# Mutating a minibinder against a DUF2513 domain-containing protein

Target, a DUF2513 domain-containing protein from Hyphomicrobiales: MDLIRELMLKLEAIPLRAGGIFHLEPEDSEISVPGYDADAIAYHLSLINDAGLIDDGGIRPMVGIGFRGFTWEGHDFIDSVRDPEIWKRTSVAVKEVGGFTLDLVKSLAKGFIKKQIEQHTGVQLDL

Starting minibinder, 87 residues: SYYAELLYMIFNFPFNPNFLKDILKFLEDHKDKLSEDDLEQVIEALERKIRKEEKKKGKDSKDAKELKEVKDKVKDILEEKRKRRSQ

Co-folded model of the target and the binder:
């Protein structure tokens, strides 16, 4: 679970040019995450792509992924989990539920963001 | 599209033992159907692949040399298209 967030943050940091499609391979330094080997990175990149979080430019290479940027859902996901405090709370809640999907992770993260905004502003947000 | 097929060939180059022959033929056969923007983006993709190959195996690797030959062909096609546009 933490690997998906770290990979999304790594992908966000890639300097994209208009129209360019990057070939990201599991051993590439741009997506290297300490504590995870290339097989784990490859698997989680495929999950991110299959979940529709990235635009692969229509190219499915035999190794790695094509990457042209985030889809709307990808932007929404990474904005939901970017804050480390939100992520910490989300991770705990996911473990307590005993299950994991990217949709569940995003929904929990948005709930904690709403709570944080309400606590700091005193404004109750509509659900 | 011919652009997507080119990138597919480049991204999968290690899995095709006939890569150089196949991609040079593809380029010659379809060069009139590739826009200048397509060709510019293919050059950028090749440059990135060349840098990765050089980091892994050095600047004189056979694979890096083949990718550079493809890049030179794409640049020739791009220059020829720019020349015709200005006439």
């Amino acid at each position: 679970m933490d690997l998906i967030r770290e990979l999304m943050l790594k992908l966000e940091a890639i300097p994209l040019r208009a129209g360019g499609i990057f070939h990201l391979e599991p051993e590439d330094s741009e997506i290297s995450v300490p504590g995870y080997d290339a097989d784990a990175i490859a698997y989680h990149l495929s999950l991110i792509n299959d979940a529709g979080l990235i635009d692969d430019g229509g190219i499915r290479p035999m190794v790695g992924i094509g990457f042209r940027g985030f889809t709307w859902e990808g932007h929404d996901f990474i904005d939901s989990v970017r804050d480390p405090e939100i992520w910490k709370r989300t991770s705990v809640a996911v473990k307590e539920v005993g299950g994991f999907t990217l949709d569940l992770v995003k929904s929990l993260a948005k709930g904690f963001i709403k709570k944080q905004i309400e606590q700091h502003t005193g404004v109750q947000l509509d659900l | 599209s011919y652009y997507a097929e080119l990138l597919y060939m480049i991204f999968n180059f290690p899995f095709n033992p006939n890569f150089l022959k196949d991609i040079l033929k593809f380029l010659e056969d379809h060069k009139d159907k590739l826009s200048e923007d397509d060709l510019e983006q293919v050059i950028e993709a090749l440059e990135r692949k060349i840098r990765k190959e050089e980091k892994k195996k050095g600047k004189d690797s056979k694979d890096a040399k083949e990718l550079k030959e493809v890049k030179d062909k794409v640049k020739d096609i791009l220059e020829e298209k720019r020349k015709r546009r200005s006439q």

The site consists of target strand residues F22 and H23 and the loops around them. It offers nonpolar side chains (I21, I59, P61, M62, V63), an acidic cluster (E25, D28, E30), and a stretch running from R17 through A18, G19 and G20.

The binder starts out using two helices. On helix 1, L7 and F11 lie against target I21 and I59, F11 also meets H23, N12 hydrogen-bonds to the M62 backbone, and F15 rests on M62 and V63. On helix 3, R48, K49 and K52 form salt bridges with the acidic cluster and hydrogen bonds with H23.

All structures and effects here are model predictions, unverified by experiment. Each mutant is built on and compared with the reference, the best design up to that point.

## Y3H/F11Y/R48Y

Y3H/F11Y/R48Y is predicted to impair binding severely, and the starting design remains the reference. The model cannot place the mutant reliably, so only the old contacts offer clues. Binder Y3 merely grazes target G19 and I21, but F11Y brings a hydroxyl into largely nonpolar surroundings, and R48Y removes the charge that pairs with target D28 and E30. The individual effects cannot be separated.

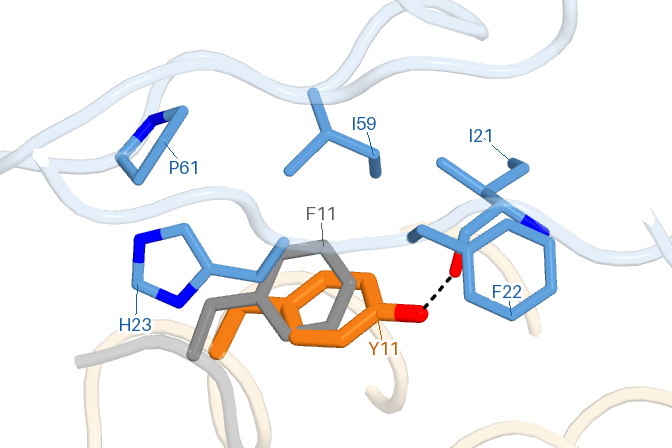
F11Y beside target I21, F22, H23, I59 and P61, with the old side chain in gray, the new one in orange and target residues in blue. Throughout, dashed lines are the polar contacts of just the one model drawn; some don't hold up in repeat predictions, and the text doesn't count them.

## Q41N

Q41N is predicted to improve binding and becomes the reference. On helix 3, Q41 only brushes target A18, G19 and G20. N41 hydrogen-bonds to R17 and the A18 backbone and sits against G20. Asparagine carries the same amide on a shorter chain, which probably puts it at a better distance from this loop. Elsewhere, binder Y3 gains a hydrogen bond to the target G19 backbone, while binder K52 loses its bond to the H23 backbone.

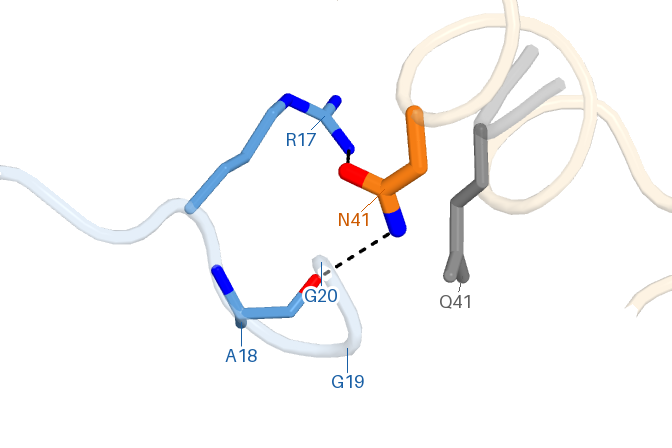
Q41N next to target R17, A18, G19 and G20.

## F15Y

F15Y leaves predicted binding essentially unchanged and is not kept. Tyrosine covers target M62 and V63 as phenylalanine does, and its hydroxyl finds no partner. Binder N41 adds some contact with target R17, to no evident benefit. The ring shared by both residues seems to be what this surface uses.

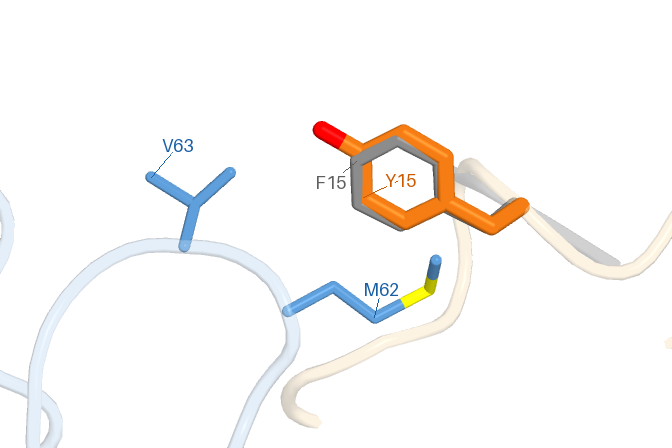
F15Y with target M62 and V63.

## F15L/R48E/K49N

F15L/R48E/K49N is predicted to destabilize the complex strongly and is dropped. No dependable binding arrangement emerges. R48E puts a negative charge where arginine pairs with target D28 and E30, and K49N gives up the charge that pairs with E25. F15L also shrinks the side chain over M62 and V63. Poor charge matching is a plausible cause, though the combination does not isolate it.

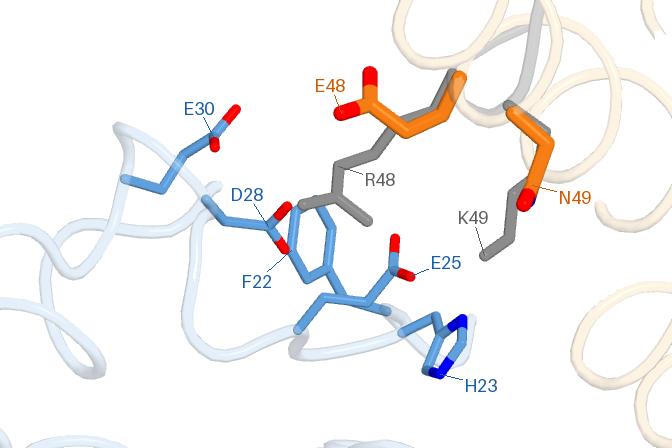
R48E and K49N with target F22, H23, E25, D28 and E30.

## R48K

R48K is predicted to impair binding, so arginine stays. Binder R48 lies along target F22, hydrogen-bonds to the H23 backbone and forms salt bridges with D28 and E30. K48 keeps only the F22 contact. Positive charge alone appears insufficient: arginine's longer reach and broad guanidinium group can serve several acceptors at once, which lysine's single amine does less readily.

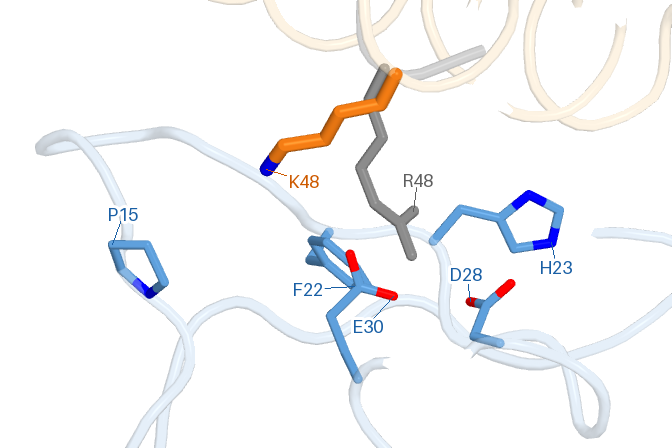
R48K among target P15, F22, H23, D28 and E30.

## A4I/N41L/K52R

For A4I/N41L/K52R, the complex is predicted to be greatly destabilized, and the reference stands. The binder's position becomes uncertain. Leucine at 41 resembles asparagine in shape but cannot make its hydrogen bonds to target R17 and A18. A4I adds bulk near target I59, and K52R changes the geometry of the charge facing E25 and D28. Any of these could contribute.

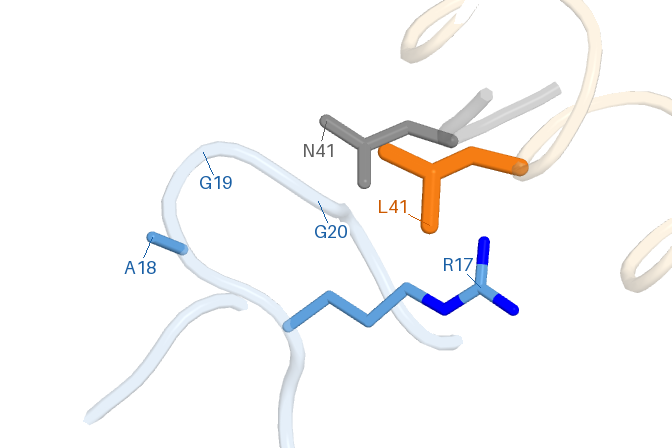
N41L next to target R17, A18, G19 and G20.

## N12I/E40D/R48K

N12I/E40D/R48K is predicted to impair binding heavily and is set aside. It yields no trustworthy model of the complex. N12I removes the amide suited to bonding with the target M62 backbone, and E40D shortens a side chain that forms a salt bridge with target R17. R48K is unfavorable alone, and the larger loss here suggests that one or both of the other mutations add to the damage.

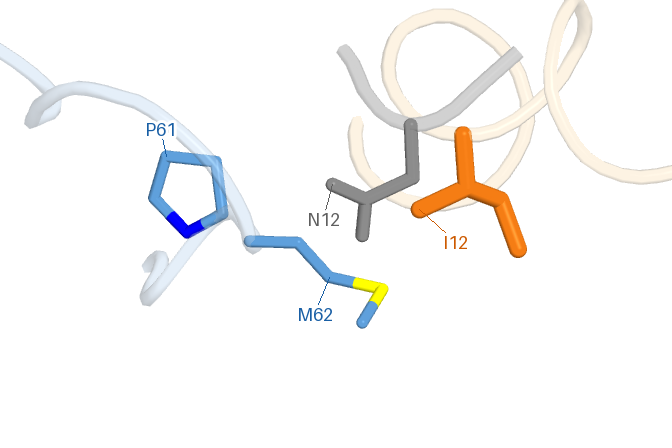
N12I near target P61 and M62, with the mutant laid onto the reference pose.

## N12M/K49Y/K52N

A large destabilization of the complex is predicted for N12M/K49Y/K52N, which is not carried forward. The model settles on no clear placement. Methionine could lie against target P61 and M62 but lacks asparagine's hydrogen-bonding amide. The other two mutations remove the charges that binder K49 directs at target E25 and K52 directs at E25 and D28. Polar contacts on both helices are affected, so no single position can be blamed.

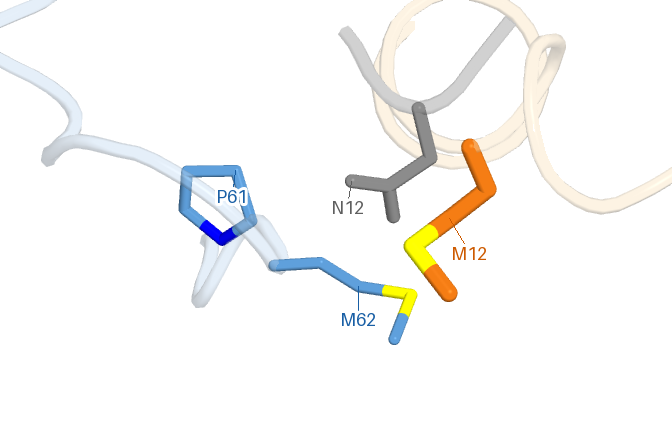
N12M near target P61 and M62, with the mutant superposed on the reference pose.

## R48M

R48M is predicted to destabilize the complex, and R48 is retained. Methionine preserves the contact with target F22 but makes neither the H23 backbone bond nor the salt bridges to D28 and E30. Binder K52 recovers its bond to the H23 backbone, while binder K49 loses its close contact against H23. Lysine and methionine both reach F22 and both fall short, which points to the guanidinium group as arginine's advantage.

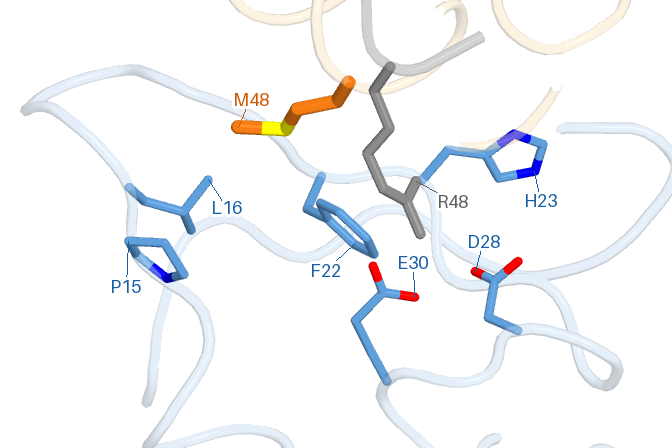
R48M among target P15, L16, F22, H23, D28 and E30.

## L7F

With L7F, predicted binding stays about level, and the reference is unchanged. F7 meets target I21 and I59, just as L7 does. Binder F11 picks up contacts with target F22 and P61, and binder N41 with R17. Position 7 seems to accept either hydrophobic side chain, but the additional contacts bring no clear gain.

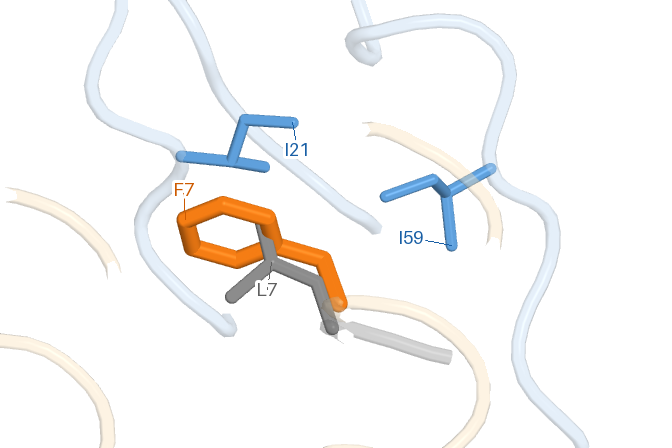
L7F with target I21 and I59.

## F11M/N12S/F15M

F11M/N12S/F15M is predicted to impair binding sharply and is discarded. The model gives no convincing complex. Flexible methionines replace the rings facing target I21, H23 and I59 at position 11 and M62 and V63 at position 15. Serine at 12 may be too short to reach the M62 backbone. Much of the helix 1 contact surface changes at once, and keeping its general polarity is apparently not enough.

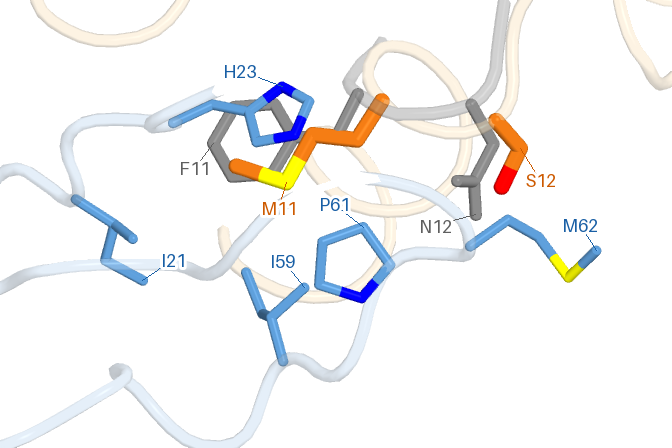
F11M and N12S with target I21, H23, I59, P61 and M62.

## F11Q

F11Q is predicted to destabilize the complex severely and is not adopted. This mutation alone leaves the binder without a reliable placement. F11 lies against target I21, H23 and I59, a largely nonpolar setting. Glutamine would probably bury its amide there without enough hydrogen-bond partners to make up for the water it sheds.

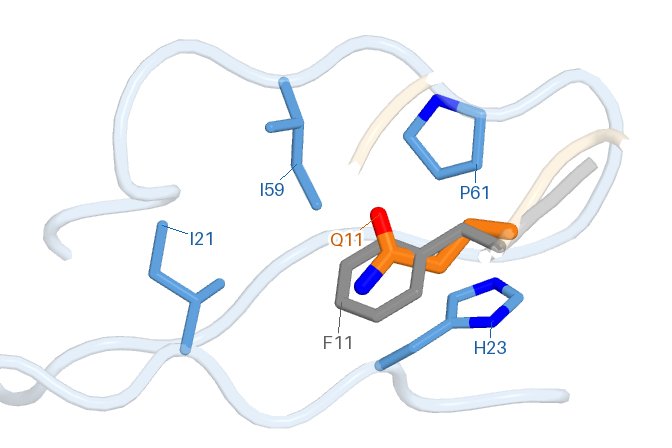
F11Q facing target I21, H23, I59 and P61.

## F11A

F11A is predicted to improve binding, and it joins Q41N in the reference. A11 keeps the contact with target H23 but no longer reaches I21 or I59, and binder L7 also loses both isoleucines. Binder Y3 now lies against target G20 and I21, trading its hydrogen bond to the G19 backbone for one to the I21 backbone.

Removing the ring may let helix 1 settle differently, with Y3 taking over at I21. The contrast with F11Q suggests that losing phenylalanine is acceptable when its replacement is small and leaves no polar group to bury.

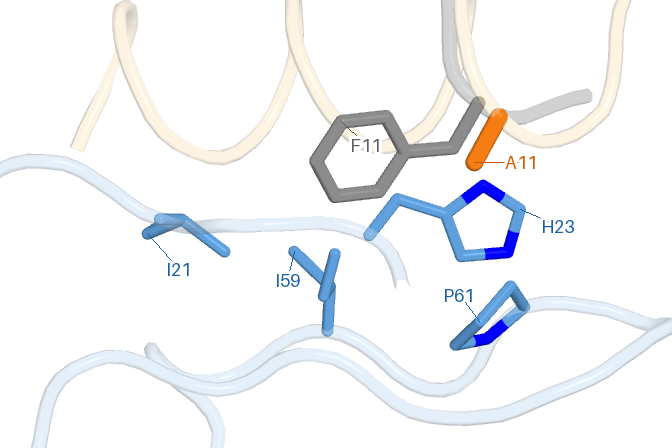
F11A facing target I21, H23, I59 and P61.

## K52Y

Binding is predicted to be badly impaired by K52Y, so lysine stays. No credible bound arrangement remains. Binder K52 forms salt bridges with target E25 and D28, and tyrosine replaces its flexible, charged chain with a rigid, neutral ring. This single mutation suggests that the acidic cluster needs a positive partner here, although the ring's bulk may also matter.

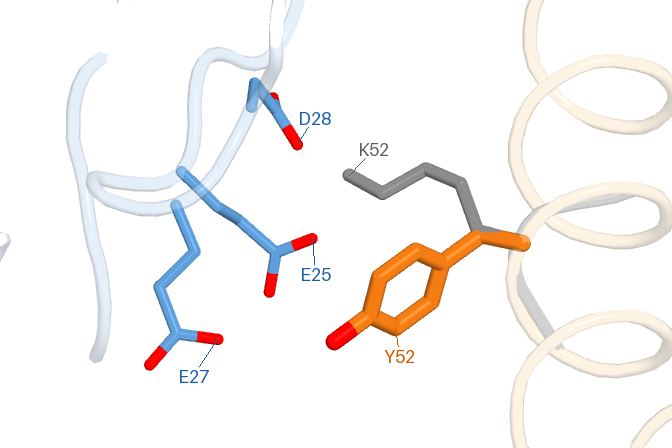
K52Y near target E25, E27 and D28, with the mutant laid onto the reference pose.

## Y8L/D37L/K56R

Y8L/D37L/K56R is predicted to stabilize the complex, and all three mutations enter the reference. Binder Y8 contacts target I59, R60 and P61, whereas L8 keeps just the nonpolar I59 and P61. Position 37 goes from grazing target R17 to grazing A18, and neither K56 nor R56 touches the target consistently. The hydrogen bond from binder N41 to the A18 backbone, first seen with Q41N, shows up afresh.

Leucine may fit the I59 and P61 surface more neatly, but these modest contact changes do not establish which mutation helps.

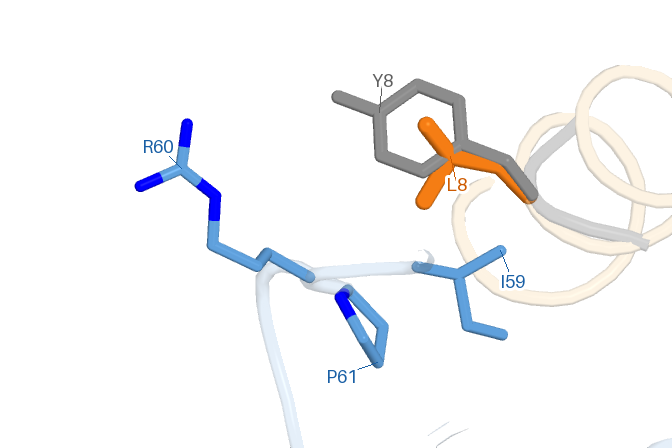
Y8L with target I59, R60 and P61.

## Y3H/L8V/A11I

Y3H/L8V/A11I is predicted to impair binding greatly and is left behind. The binder adopts a different pose. Its H3 hydrogen-bonds to target E96, outside the original site, in place of Y3's contacts with G20 and I21. V8 and I11 make no lasting target contact, so their links to I59, P61 and H23 are gone. Both are branched close to the backbone and less favorable in helices than the residues they replace, which may contribute along with the loss of Y3.

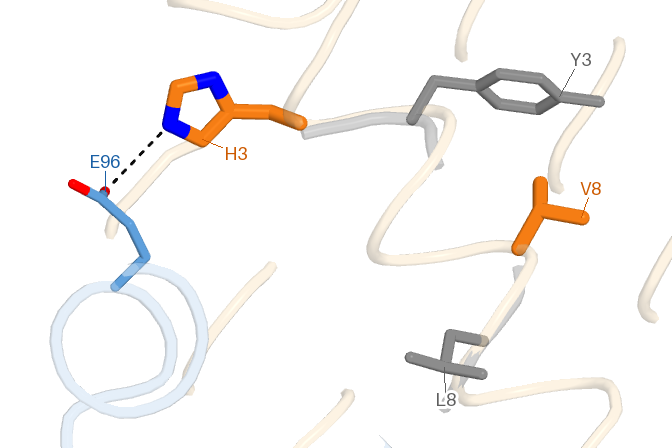
Y3H and L8V, with target E96 drawn and the reference binder laid onto the new pose.

## A4I/A11L/L37N

A4I/A11L/L37N is predicted to destabilize the complex, and the reference holds. I4 makes firmer contact with target I59 than A4 does, and L11 reaches P61 as well as H23. N37 hydrogen-bonds to target R17 and the A18 backbone, and binder L7 returns to I21 and I59. Against these gains, binder Y3 loses its contact with G20 and binder K49 its hydrogen bond to H23.

The added bulk may partly undo the seating seen with F11A, though the mutations are not tested separately. More contacts do not guarantee a better prediction.

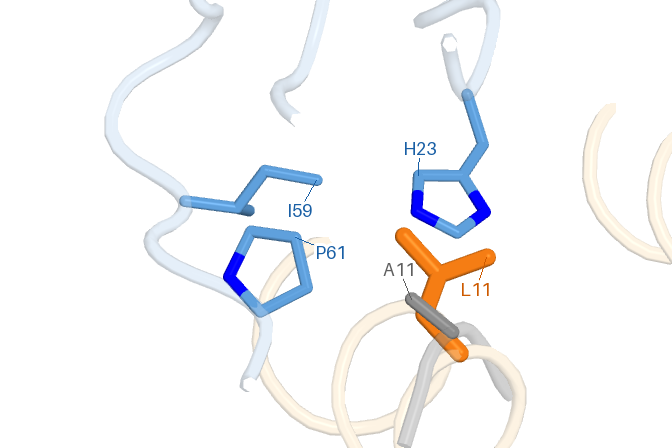
A11L with target H23, I59 and P61.

## A4D

A4D is predicted to impair binding, so alanine is kept. Both side chains only skim target I21, G57 and I59. D4 also comes near target R68 but forms no salt bridge. The contacts explain little, though an unpaired carboxylate beside two isoleucines is a plausible cost.

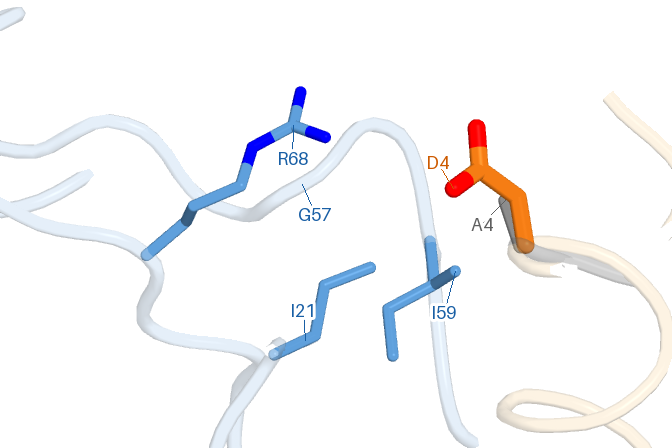
A4D near target I21, G57, I59 and R68.

## The final design

The best design overall carries Y8L/F11A/D37L/Q41N/K56R. It is predicted to bind far better than the starting design, and its interface is modelled with confidence.

Final sequence: SYYAELLLMIANFPFNPNFLKDILKFLEDHKDKLSELDLENVIEALERKIRKEEKRKGKDSKDAKELKEVKDKVKDILEEKRKRRSQ

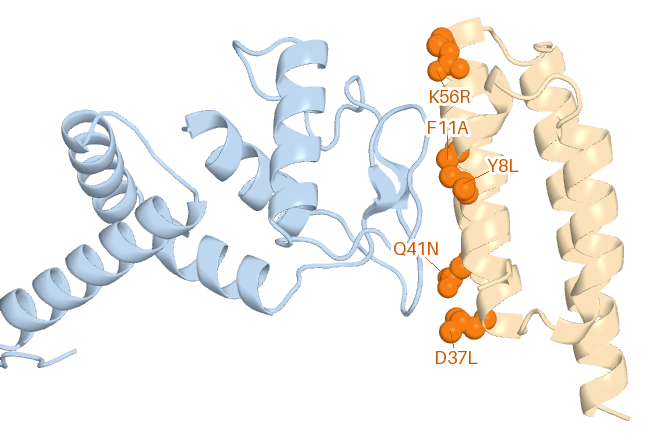
The final complex, with the target in pale blue, the binder in pale orange and the side chains that differ from the start as orange spheres.

## What this target wants

On helix 3, the predictions favor positive side chains facing the target's acidic cluster. Binder position 48 prefers arginine, which reaches F22, the H23 backbone, D28 and E30 together. K52 pairs with E25 and D28. K49 bonds to H23 and E25, though it is never mutated alone. At the target's R17 and A18 loop, the short amide of binder N41 is favored over glutamine, with binder E44 also resting against R17.

On helix 1, the predictions favor a close, mostly nonpolar fit, with a small alanine at position 11 against target H23. In the final model, binder Y3 covers G20 and I21 and bonds to the I21 backbone, L8 meets I59 and P61, and N12 bonds to the M62 backbone. Phenylalanine and tyrosine serve about equally at position 15, over M62 and V63.

The changes to avoid, according to the predictions, are lysine or methionine at 48, tyrosine at 52, glutamine at 11 and aspartate at 4. Every combination that removes a positive charge facing the acidic cluster or replaces N12 also fares poorly, and enlarging side chains on helix 1 brings no clear predicted gain.